Maturing a minibinder against a Pirin family protein, one mutant at a time

The target is a Pirin family protein from Pseudomonadota.

Target sequence: MSEHPLHYRAVEMAEGAGAHVKRLFPVAGLHHVDPFVLLDEFFVGAGAGFPDHPHRGFEAITYLFAGGMHHRDNLGNDSVVSAGGAQVFTAGRGIVHSEAPHGQETAHGIQLWINMAQIHKDLPPAYQPVDADQLPVQELPFGRVRTVVGPGSPIHLHTAVNYHDVELEHEGEFHVAVPAHHTGLLYAVSGTPEVLEEVLTAGEALLLGGGSVLTVYAEQPCRFICLSGQPHGEPINQHGPFVD

Starting binder, the first working design: SRAETLRELLDFLRNIKISKEQMLKYLAILYNEFAKREELKELFEEAIEEFDDITIEEIEELAEEIEDEFDLIFY

Structure prediction before any mutation:
């Protein structure tokens, strides 16, 4: 029996001067997708950014499709990551950082917040910049896949997560298998990937149940991210930049 | 407990260096979420006395202006 997955569309919002986002959650219609507590596709232009601000209780991955991002924090880190790379932090018991686009190109990417289990929320904060050449890339007959989190990636979270950035060409296919005890998510960045007889356009997502097995098809070039994560099964209490 | 959570968040905020504008923003978010219960409001008000150059009136004023706390998220 096939199941009809839940279909969502990100909400567009302006953030500060020169930035905007497509927010899949948290929004009124979808608060969280345990273990994930925020998913944004961001577009941060030169001169925009996020001055010093705090986070507590979760881990985050800023993954770039284009442009660069400059991170500074109260641990003494100061780094730039560019397209295909990621900035990863464990907020734990608290971190203060700033982020700004590097260079003149708009920084385009995904911000993902992953809740930490309660027993891990007091861990010391940590930061890891990851360059594009550190993330595994698998060539497909009609596409390519970068593993952001998963086998071969140097990114290790305190939550079980799989995270792939998938680009398909005409006739491309990508096979998805969501672990039985994970929640899965497909989010379309560009083009019109087709899955379960549905066509997704940019900013649309499907939530997938644990144990889902399916194929994403491309009649035209497309890009999407494929996520899965093991729910913690604990209340998610978000207060702006803090997740208890 | 919610009181323990609030104390931890306020202690964290008191010990970091960020702009007054950002500090007021985060305190206003916490006020809206915690200080609607009278005993937590008293805890909040007592803790704010230890913050430099910030008053409960400033926090309350900003808290009334916040329409959706999800729109106030920085990365």

Structures and outcomes alike are computed by a structure prediction model, not measured, and real binding may differ.

In silico, arginine in place of Ile18 together with lysine in place of Glu33 should lower affinity for the target, and by a large margin. In the working design, the binder's Ile18 sits in a loop against the target's Asp52, while Glu33, on the second helix, hydrogen-bonds to the target's His239 and rests on it. The model finds no dependable placement for this mutant. Swapping an acid for a base beside His239 may contribute, but the two replacements are not separated. The working design stays.

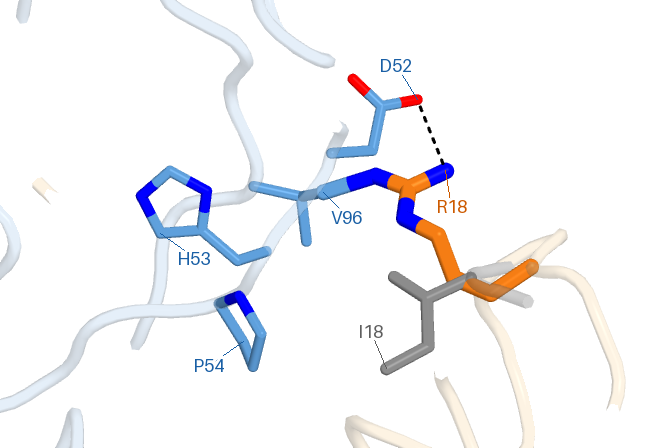
Arginine in place of Ile18, near the target's Asp52, His53, Pro54 and Val96, with the old side chain in gray, the new one in orange and the target's residues in blue. These views use one predicted model apiece and draw its polar contacts as dashes; a bond that most other predictions lack is treated as absent in the text.

Here's the takeaway for glutamine in place of Glu33 and alanine in place of Phe34: binding is predicted to deteriorate badly. Both binder residues lie on the second helix and meet the target's His239, Glu33 through a hydrogen bond and Phe34 through its ring. The new pair yields no reliable pose. Alanine is probably too small to cover His239 as phenylalanine does, though glutamine's share is unknown. The working design is unchanged.

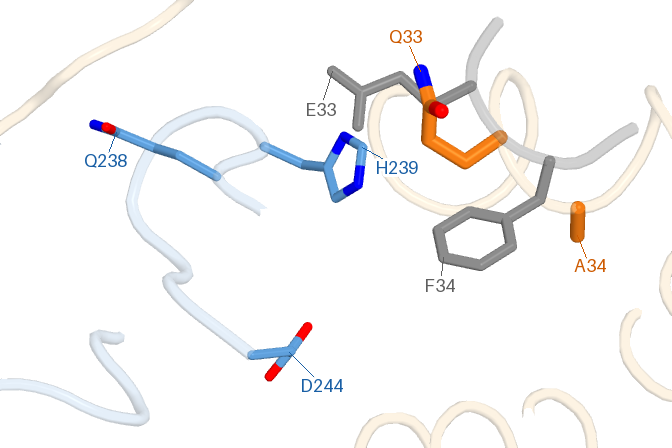
Glutamine in place of Glu33 and alanine in place of Phe34, with the target's Gln238, His239 and Asp244.

Arginine in place of Leu9, proline in place of Phe70, valine in place of Ile73 and histidine in place of Tyr75 likely disfavor complex formation. Leu9, on the first helix, rests on the target's Phe242. Arg9 still does, and gains a salt bridge with the target's Asp244, but it also crowds the target's Arg56, while the binder's Glu8 loses its own salt bridge with Arg56. Pro70 gives up Phe70's backbone hydrogen bond to the target's Arg23 and its contacts with Pro26 and His31. Val73 keeps the target's Trp113 but leaves Arg23, Pro26 and Leu38. His75 keeps every contact Tyr75 makes. Positive charge facing Arg56 is a plausible part of the cost. The working design stands.

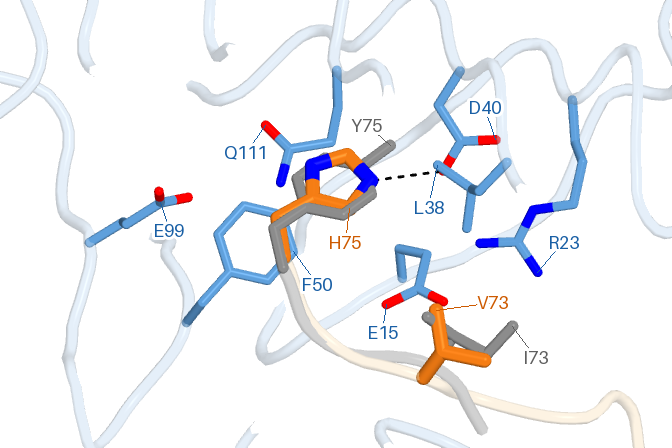
Histidine in place of Tyr75 and valine in place of Ile73, with the target's Glu15, Arg23, Leu38, Asp40, Phe50, Glu99 and Gln111.

Introducing tyrosine in place of Leu13 and proline in place of Gln22 into the binder is predicted to decrease its affinity for the target sharply. Leu13, on the first helix, lies against the target's Phe242. Gln22, on the second, only grazes the target's Pro51 and Asp52. The mutant has no trustworthy pose. Tyrosine's added polarity may suit the greasy contact with Phe242 poorly, but proline arrives at the same time. The working design is kept.

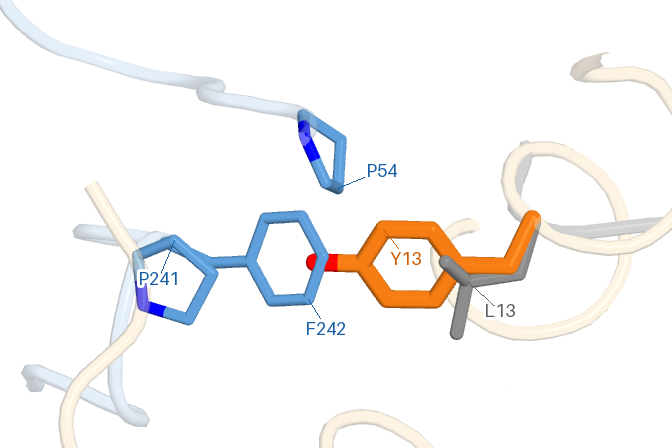
Tyrosine in place of Leu13, laid onto the earlier design's pose, near the target's Pro54, Pro241 and Phe242.

In silico, glutamate in place of Thr5, lysine in place of Ile18, methionine in place of Tyr26 and glutamine in place of Phe34 should lower affinity for the target by a wide margin. In the working design Thr5 touches the target's Asp244, Ile18 touches Asp52, Tyr26 covers His53, Pro54 and Pro241, and Phe34 covers His239. The model cannot place the mutant with confidence. Glu5 would bring a second negative charge towards Asp244, one likely penalty among four replacements. The working design remains.

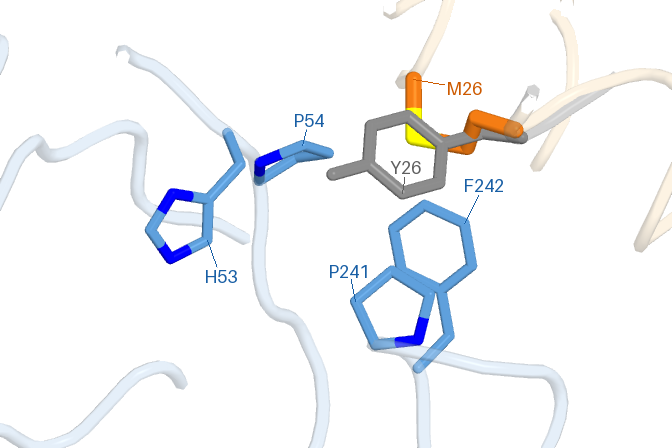
Methionine in place of Tyr26, laid onto the earlier design's pose, near the target's His53, Pro54, Pro241 and Phe242.

Here's the takeaway for aspartate in place of Glu33 and lysine in place of Glu45: binding is predicted to improve. Asp33 keeps both the hydrogen bond to the target's His239 and the contact with it. Position 45, on the third helix, has no lasting contact with the target before or after. The contacts therefore do not explain the gain, and neither replacement can claim it alone. This mutant becomes the working design.

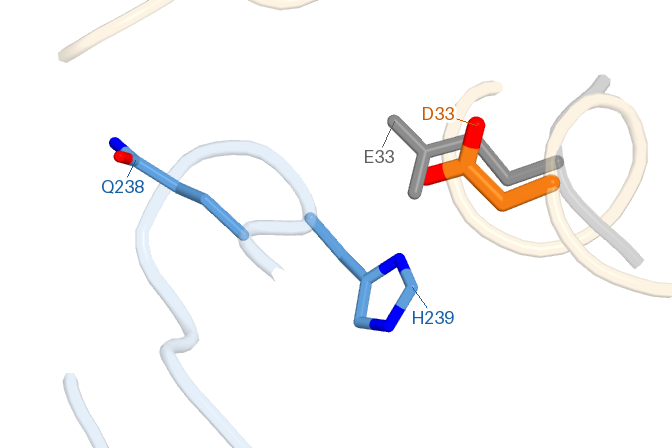
Aspartate in place of Glu33, with the target's Gln238 and His239.

Isoleucine in place of Leu9 and aspartate in place of Phe74 likely favor complex formation. Ile9 stays on the target's Phe242 and now also reaches Arg56. Asp74, in the binder's last loop, keeps Phe74's contact with the target's His53 and adds one with Phe50. Nearby, the binder's Phe12 gains Arg56 and Leu30 gains Phe242. An acid may suit His53, which can carry positive charge, but the two replacements are not tested apart. Both are carried forward in the new working design.

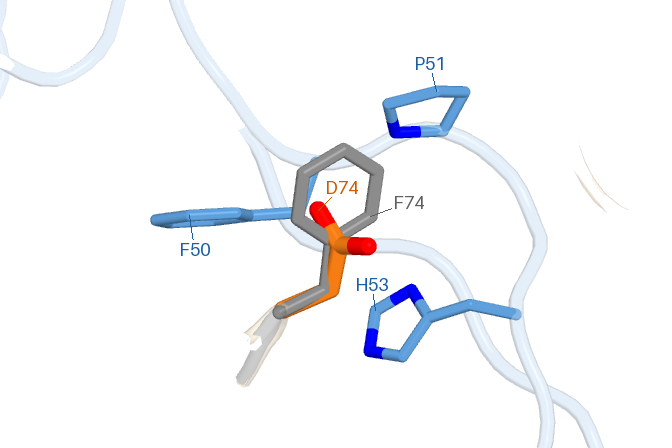
Aspartate in place of Phe74, with the target's Phe50, Pro51 and His53.

Introducing alanine in place of Glu8, phenylalanine in place of Gln22, valine in place of Ile73 and glutamine in place of Tyr75 into the binder is predicted to decrease its affinity for the target greatly. Glu8's salt bridge with the target's Arg56 goes, leaving Ala8 only Phe242 to touch. Phe22 does little more than brush Asp52. Val73 loses Arg23, Leu38 and Trp113. Tyr75 hydrogen-bonds to the target's Asp40, nestles among Asp40, Phe42, Phe50 and Gln111, and makes backbone hydrogen bonds to His53, His55 and His97; Gln75 keeps none of this. The missing aromatic ring is a likely factor. The working design holds its place.

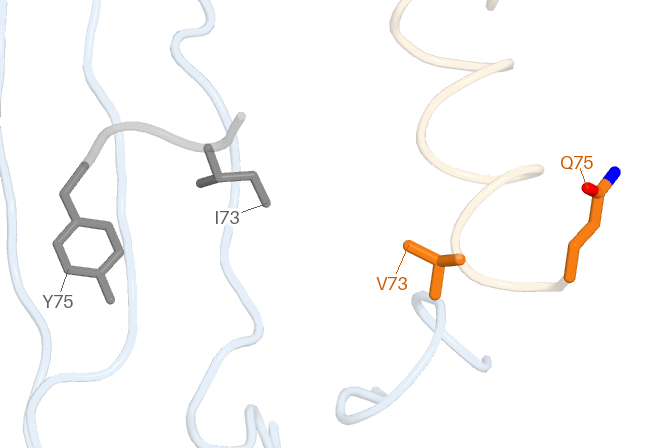
Glutamine in place of Tyr75 and valine in place of Ile73, with the old binder laid onto the new pose and no target residue close enough to be drawn.

In silico, histidine in place of Phe12, glutamate in place of Ile16, tyrosine in place of Phe70 and tyrosine in place of Asp74 should lower affinity for the target by a large step. Phe12 covers the target's Pro54, Arg56, Gly94 and Phe242, and Ile16 rests on Pro54 and Val96. Phe70 touches Pro26, and Asp74 touches Phe50 and His53. No convincing pose emerges for the mutant. A charge at position 16, facing nonpolar Pro54 and Val96, probably hurts, though its share is not isolated. The working design continues.

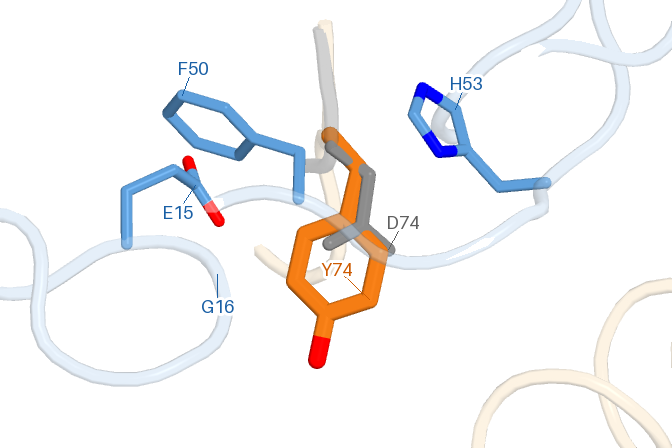
Tyrosine in place of Asp74, with the target's Glu15, Gly16, Phe50 and His53.

Here's the takeaway for glutamine in place of Arg2, leucine in place of Phe12, valine in place of Leu30 and histidine in place of Phe70: binding is predicted to deteriorate. Gln2 drops Arg2's faint touch on the target's Asn237 and His239. Leu12 loses Pro54 but keeps Arg56, Gly94 and Phe242. Val30 loses His239 and keeps Phe242. His70 retains only a weak contact with Arg23. Smaller side chains at positions 12 and 30 may leave the target less well covered. The working design is not replaced.

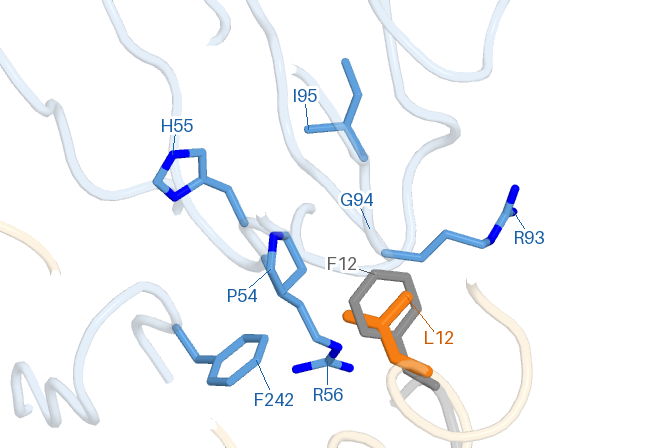
Leucine in place of Phe12, with the target's Pro54, His55, Arg56, Arg93, Gly94, Ile95 and Phe242.

Glutamine in place of Arg2 and aspartate in place of Glu8 likely leave complex formation unaffected. Asp8 exchanges Glu8's salt bridge with the target's Arg56 for a faint contact, Gln2 has no lasting contact, and the binder's Leu30 comes away from Phe242. These changes look like losses, so the contacts do not explain the level result. The working design carries on without either replacement.

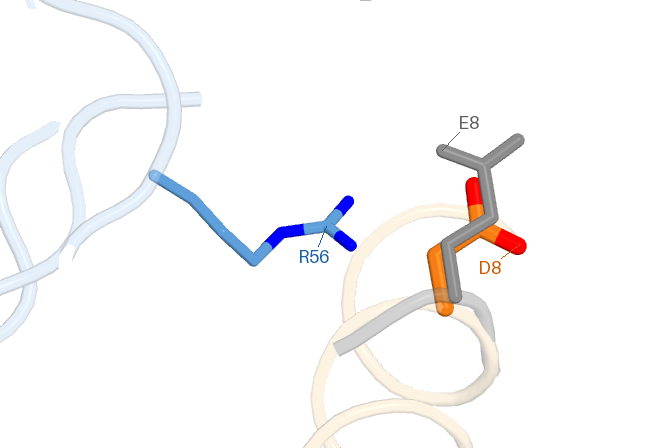
Aspartate in place of Glu8, with the target's Arg56.

Introducing valine in place of Ile9, valine in place of Ile16, glutamate in place of Asp33 and histidine in place of Phe34 into the binder is predicted to decrease its affinity for the target heavily. Val9 keeps the target's Arg56 and Phe242. Val16 keeps Val96 but loses Pro54. Glu33 still touches His239 without the hydrogen bond, and His34 only skims that residue. New contacts from the binder's Leu13 to Pro54 and Tyr26 to Phe242 do not rescue the prediction. Histidine's smaller, more polar ring may be a poor stand-in for Phe34. The working design stays put.

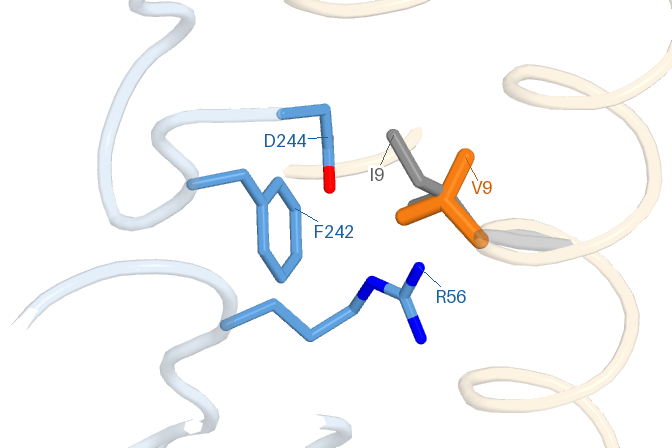
Valine in place of Ile9, with the target's Arg56, Phe242 and Asp244.

In silico, tyrosine in place of Phe12, valine in place of Ile18, leucine in place of Phe70 and glutamate in place of Tyr75 should lower affinity for the target very markedly. The first three positions meet, respectively, the target's Pro54 to Phe242 patch, Asp52, and Pro26, while Tyr75 hydrogen-bonds to Asp40. The mutant settles into no dependable pose. Glu75 would set negative charge against Asp40, a likely source of trouble, though three other replacements come with it. The working design is retained.

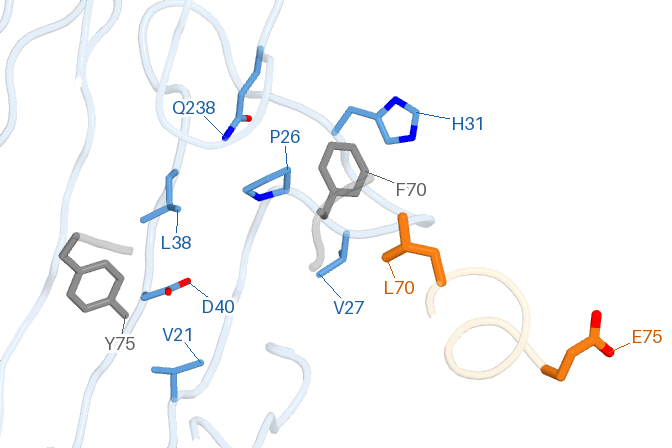
Glutamate in place of Tyr75 and leucine in place of Phe70, laid onto the earlier design's pose, near the target's Val21, Pro26, Val27, His31, Leu38, Asp40 and Gln238.

Here's the takeaway for threonine in place of Ile16 and leucine in place of Tyr26: binding is predicted to deteriorate severely. Thr16 loses the target's Pro54 and Val96 and merely grazes Asp52. Leu26 keeps His53 and Pro54, adds Asp52 and loses Pro241. The whole binder shifts: Glu8 loses its salt bridge with the target's Arg56, Arg2 moves close to that same positive charge, and Ile9 leaves Phe242. Threonine's polarity may fit the nonpolar spot at position 16 badly, but the two replacements are not separated. The working design survives.

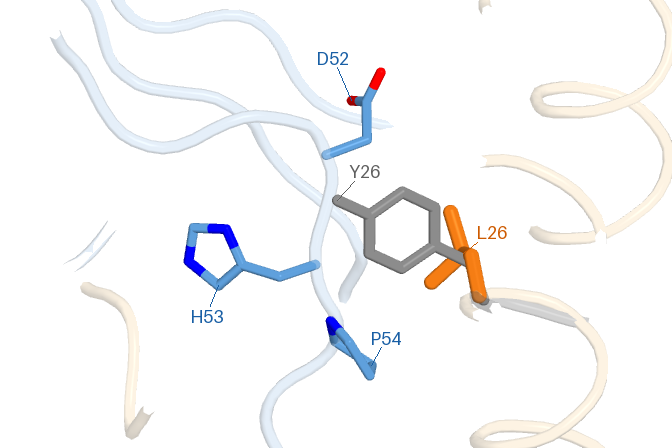
Leucine in place of Tyr26, with the old binder laid onto the new pose, near the target's Asp52, His53 and Pro54.

Alanine in place of Ile9 and valine in place of Ile18 likely disfavor complex formation strongly. Ala9 keeps the target's Phe242 but no longer reaches Arg56, whereas Val18 still rests on Asp52. Alanine's small size is the more visible suspect, yet no mutant tests it alone. The working design stays as it is.

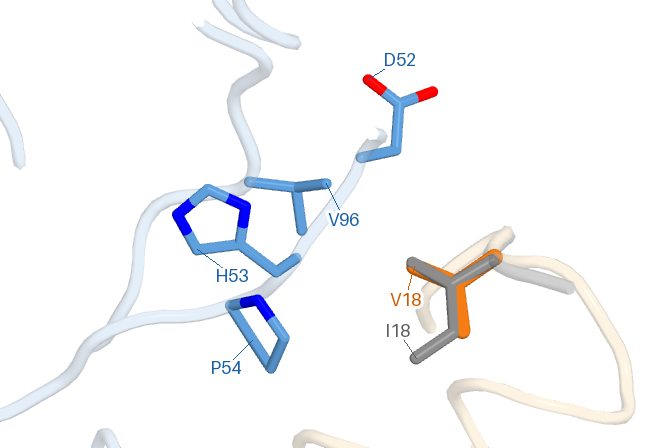
Valine in place of Ile18, with the target's Asp52, His53, Pro54 and Val96.

Introducing glutamine in place of Asp74 and leucine in place of Tyr75 into the binder is predicted to decrease its affinity for the target. Gln74 keeps His53 but loses Phe50. Leu75 still touches the target's Asp40, Phe50 and Gln111 and adds Leu38, but it leaves Phe42 and cannot make the side-chain hydrogen bond to Asp40. That missing bond is a reasonable partial explanation. Elsewhere the binder's Phe12, Ile18 and Tyr26 each lose a contact. The working design is unaltered.

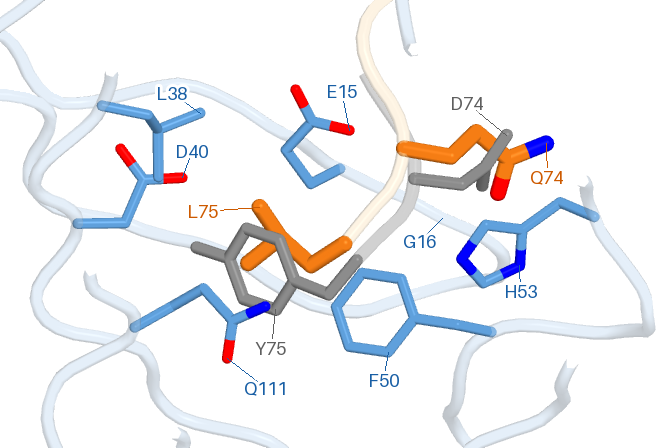
Leucine in place of Tyr75 and glutamine in place of Asp74, with the target's Glu15, Gly16, Leu38, Asp40, Phe50, His53 and Gln111.

In silico, asparagine in place of Leu13 and tyrosine in place of Phe70 should lower affinity for the target by a great deal. Leu13 lies on the target's Phe242, and Phe70 touches Pro26 and makes a backbone hydrogen bond to Arg23. The mutant has no pose worth trusting. A polar asparagine facing Phe242 probably costs something, but the effect of Tyr70 is not isolated. The working design remains in place.

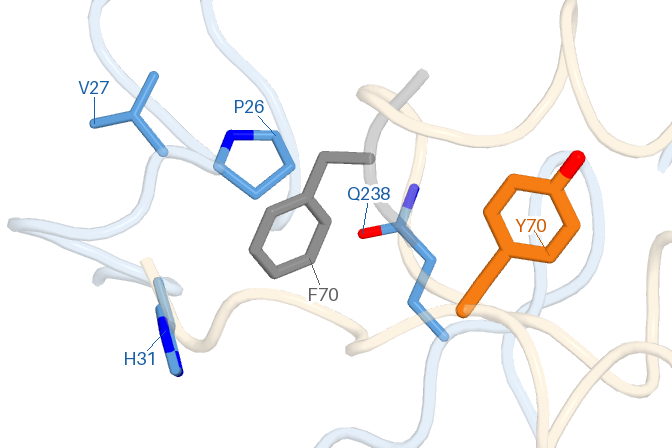
Tyrosine in place of Phe70, laid onto the earlier design's pose, near the target's Pro26, Val27, His31 and Gln238.

Here's the takeaway for valine in place of Thr5, serine in place of Asn32, tyrosine in place of Leu72 and valine in place of Ile73: binding is predicted to improve. Val5 keeps the target's Asp244, and Val73 keeps Arg23, Leu38 and Trp113. Tyr72 lightly touches Gly240 and Pro241, while position 32 has no steady contact either way. Elsewhere the binder's Leu13 gains Pro54, Tyr26 gains Phe242, and Gln22's side chain hydrogen-bonds to the backbone of Asp52. Against that, Ile29 leaves Gly240, Phe70 loses its backbone bond to Arg23, and Asp74 leaves Phe50. The added contacts may outweigh the lost ones, but no single replacement earns the credit. This mutant becomes the working design.

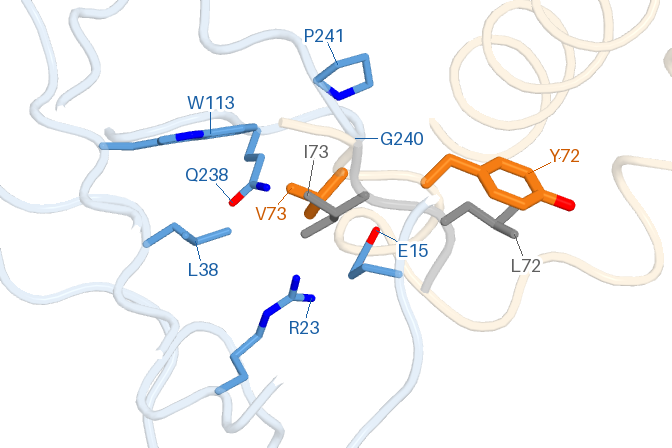
Valine in place of Ile73 and tyrosine in place of Leu72, with the target's Glu15, Arg23, Leu38, Trp113, Gln238, Gly240 and Pro241.

That last mutant is the best design overall, with binding predicted to be far stronger than the starting binder's.

Final design: SRAEVLREILDFLRNIKISKEQMLKYLAILYSDFAKREELKELFKEAIEEFDDITIEEIEELAEEIEDEFDYVDY

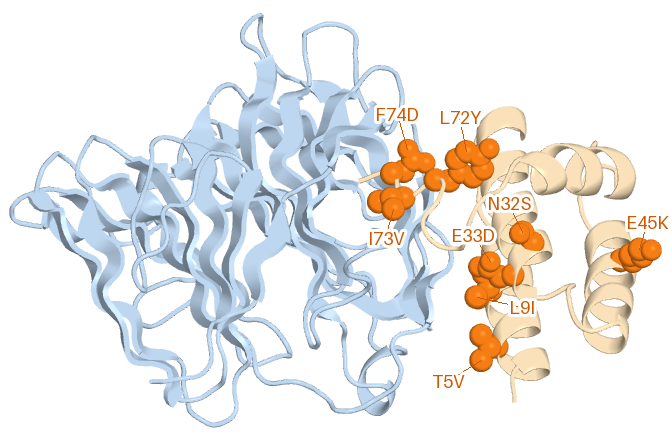
The whole final complex, with the target in pale blue, the binder in pale orange and the side chains that differ from the start as orange spheres.

What does this target want from a binder? Since every mutant combines replacements, these lessons are tendencies. The predictions favor tyrosine at position 75, where a ring and a hydroxyl meet the target's Asp40, Phe42, Phe50 and Gln111; histidine, glutamine, glutamate and leucine all appear in weaker mutants. They favor an acid at position 33 beside His239, with aspartate in the best design, and phenylalanine at position 34 covering the same histidine.

Around the target's Pro54, Val96 and Phe242, they favor nonpolar or aromatic side chains: isoleucine at 9 and 16, phenylalanine at 12, leucine at 13 and tyrosine at 26. Size matters too, since even conservative changes at 9, 12 and 16 occur only in weaker mutants, apart from the isoleucine now at 9. Phenylalanine at 70 is likewise never replaced without a predicted loss.

Other positions look more tolerant. Either acid at 8 may serve opposite Arg56, valine or threonine can sit at 5, and valine at 73 appears in both stronger and weaker mutants. Aspartate at 74, near His53, belongs to the best design.

The predictions advise against positive charge at 9 facing Arg56, negative charge at 5 or 75 facing Asp244 or Asp40, and polar or charged groups at 13 and 16, where the target's surface is greasy.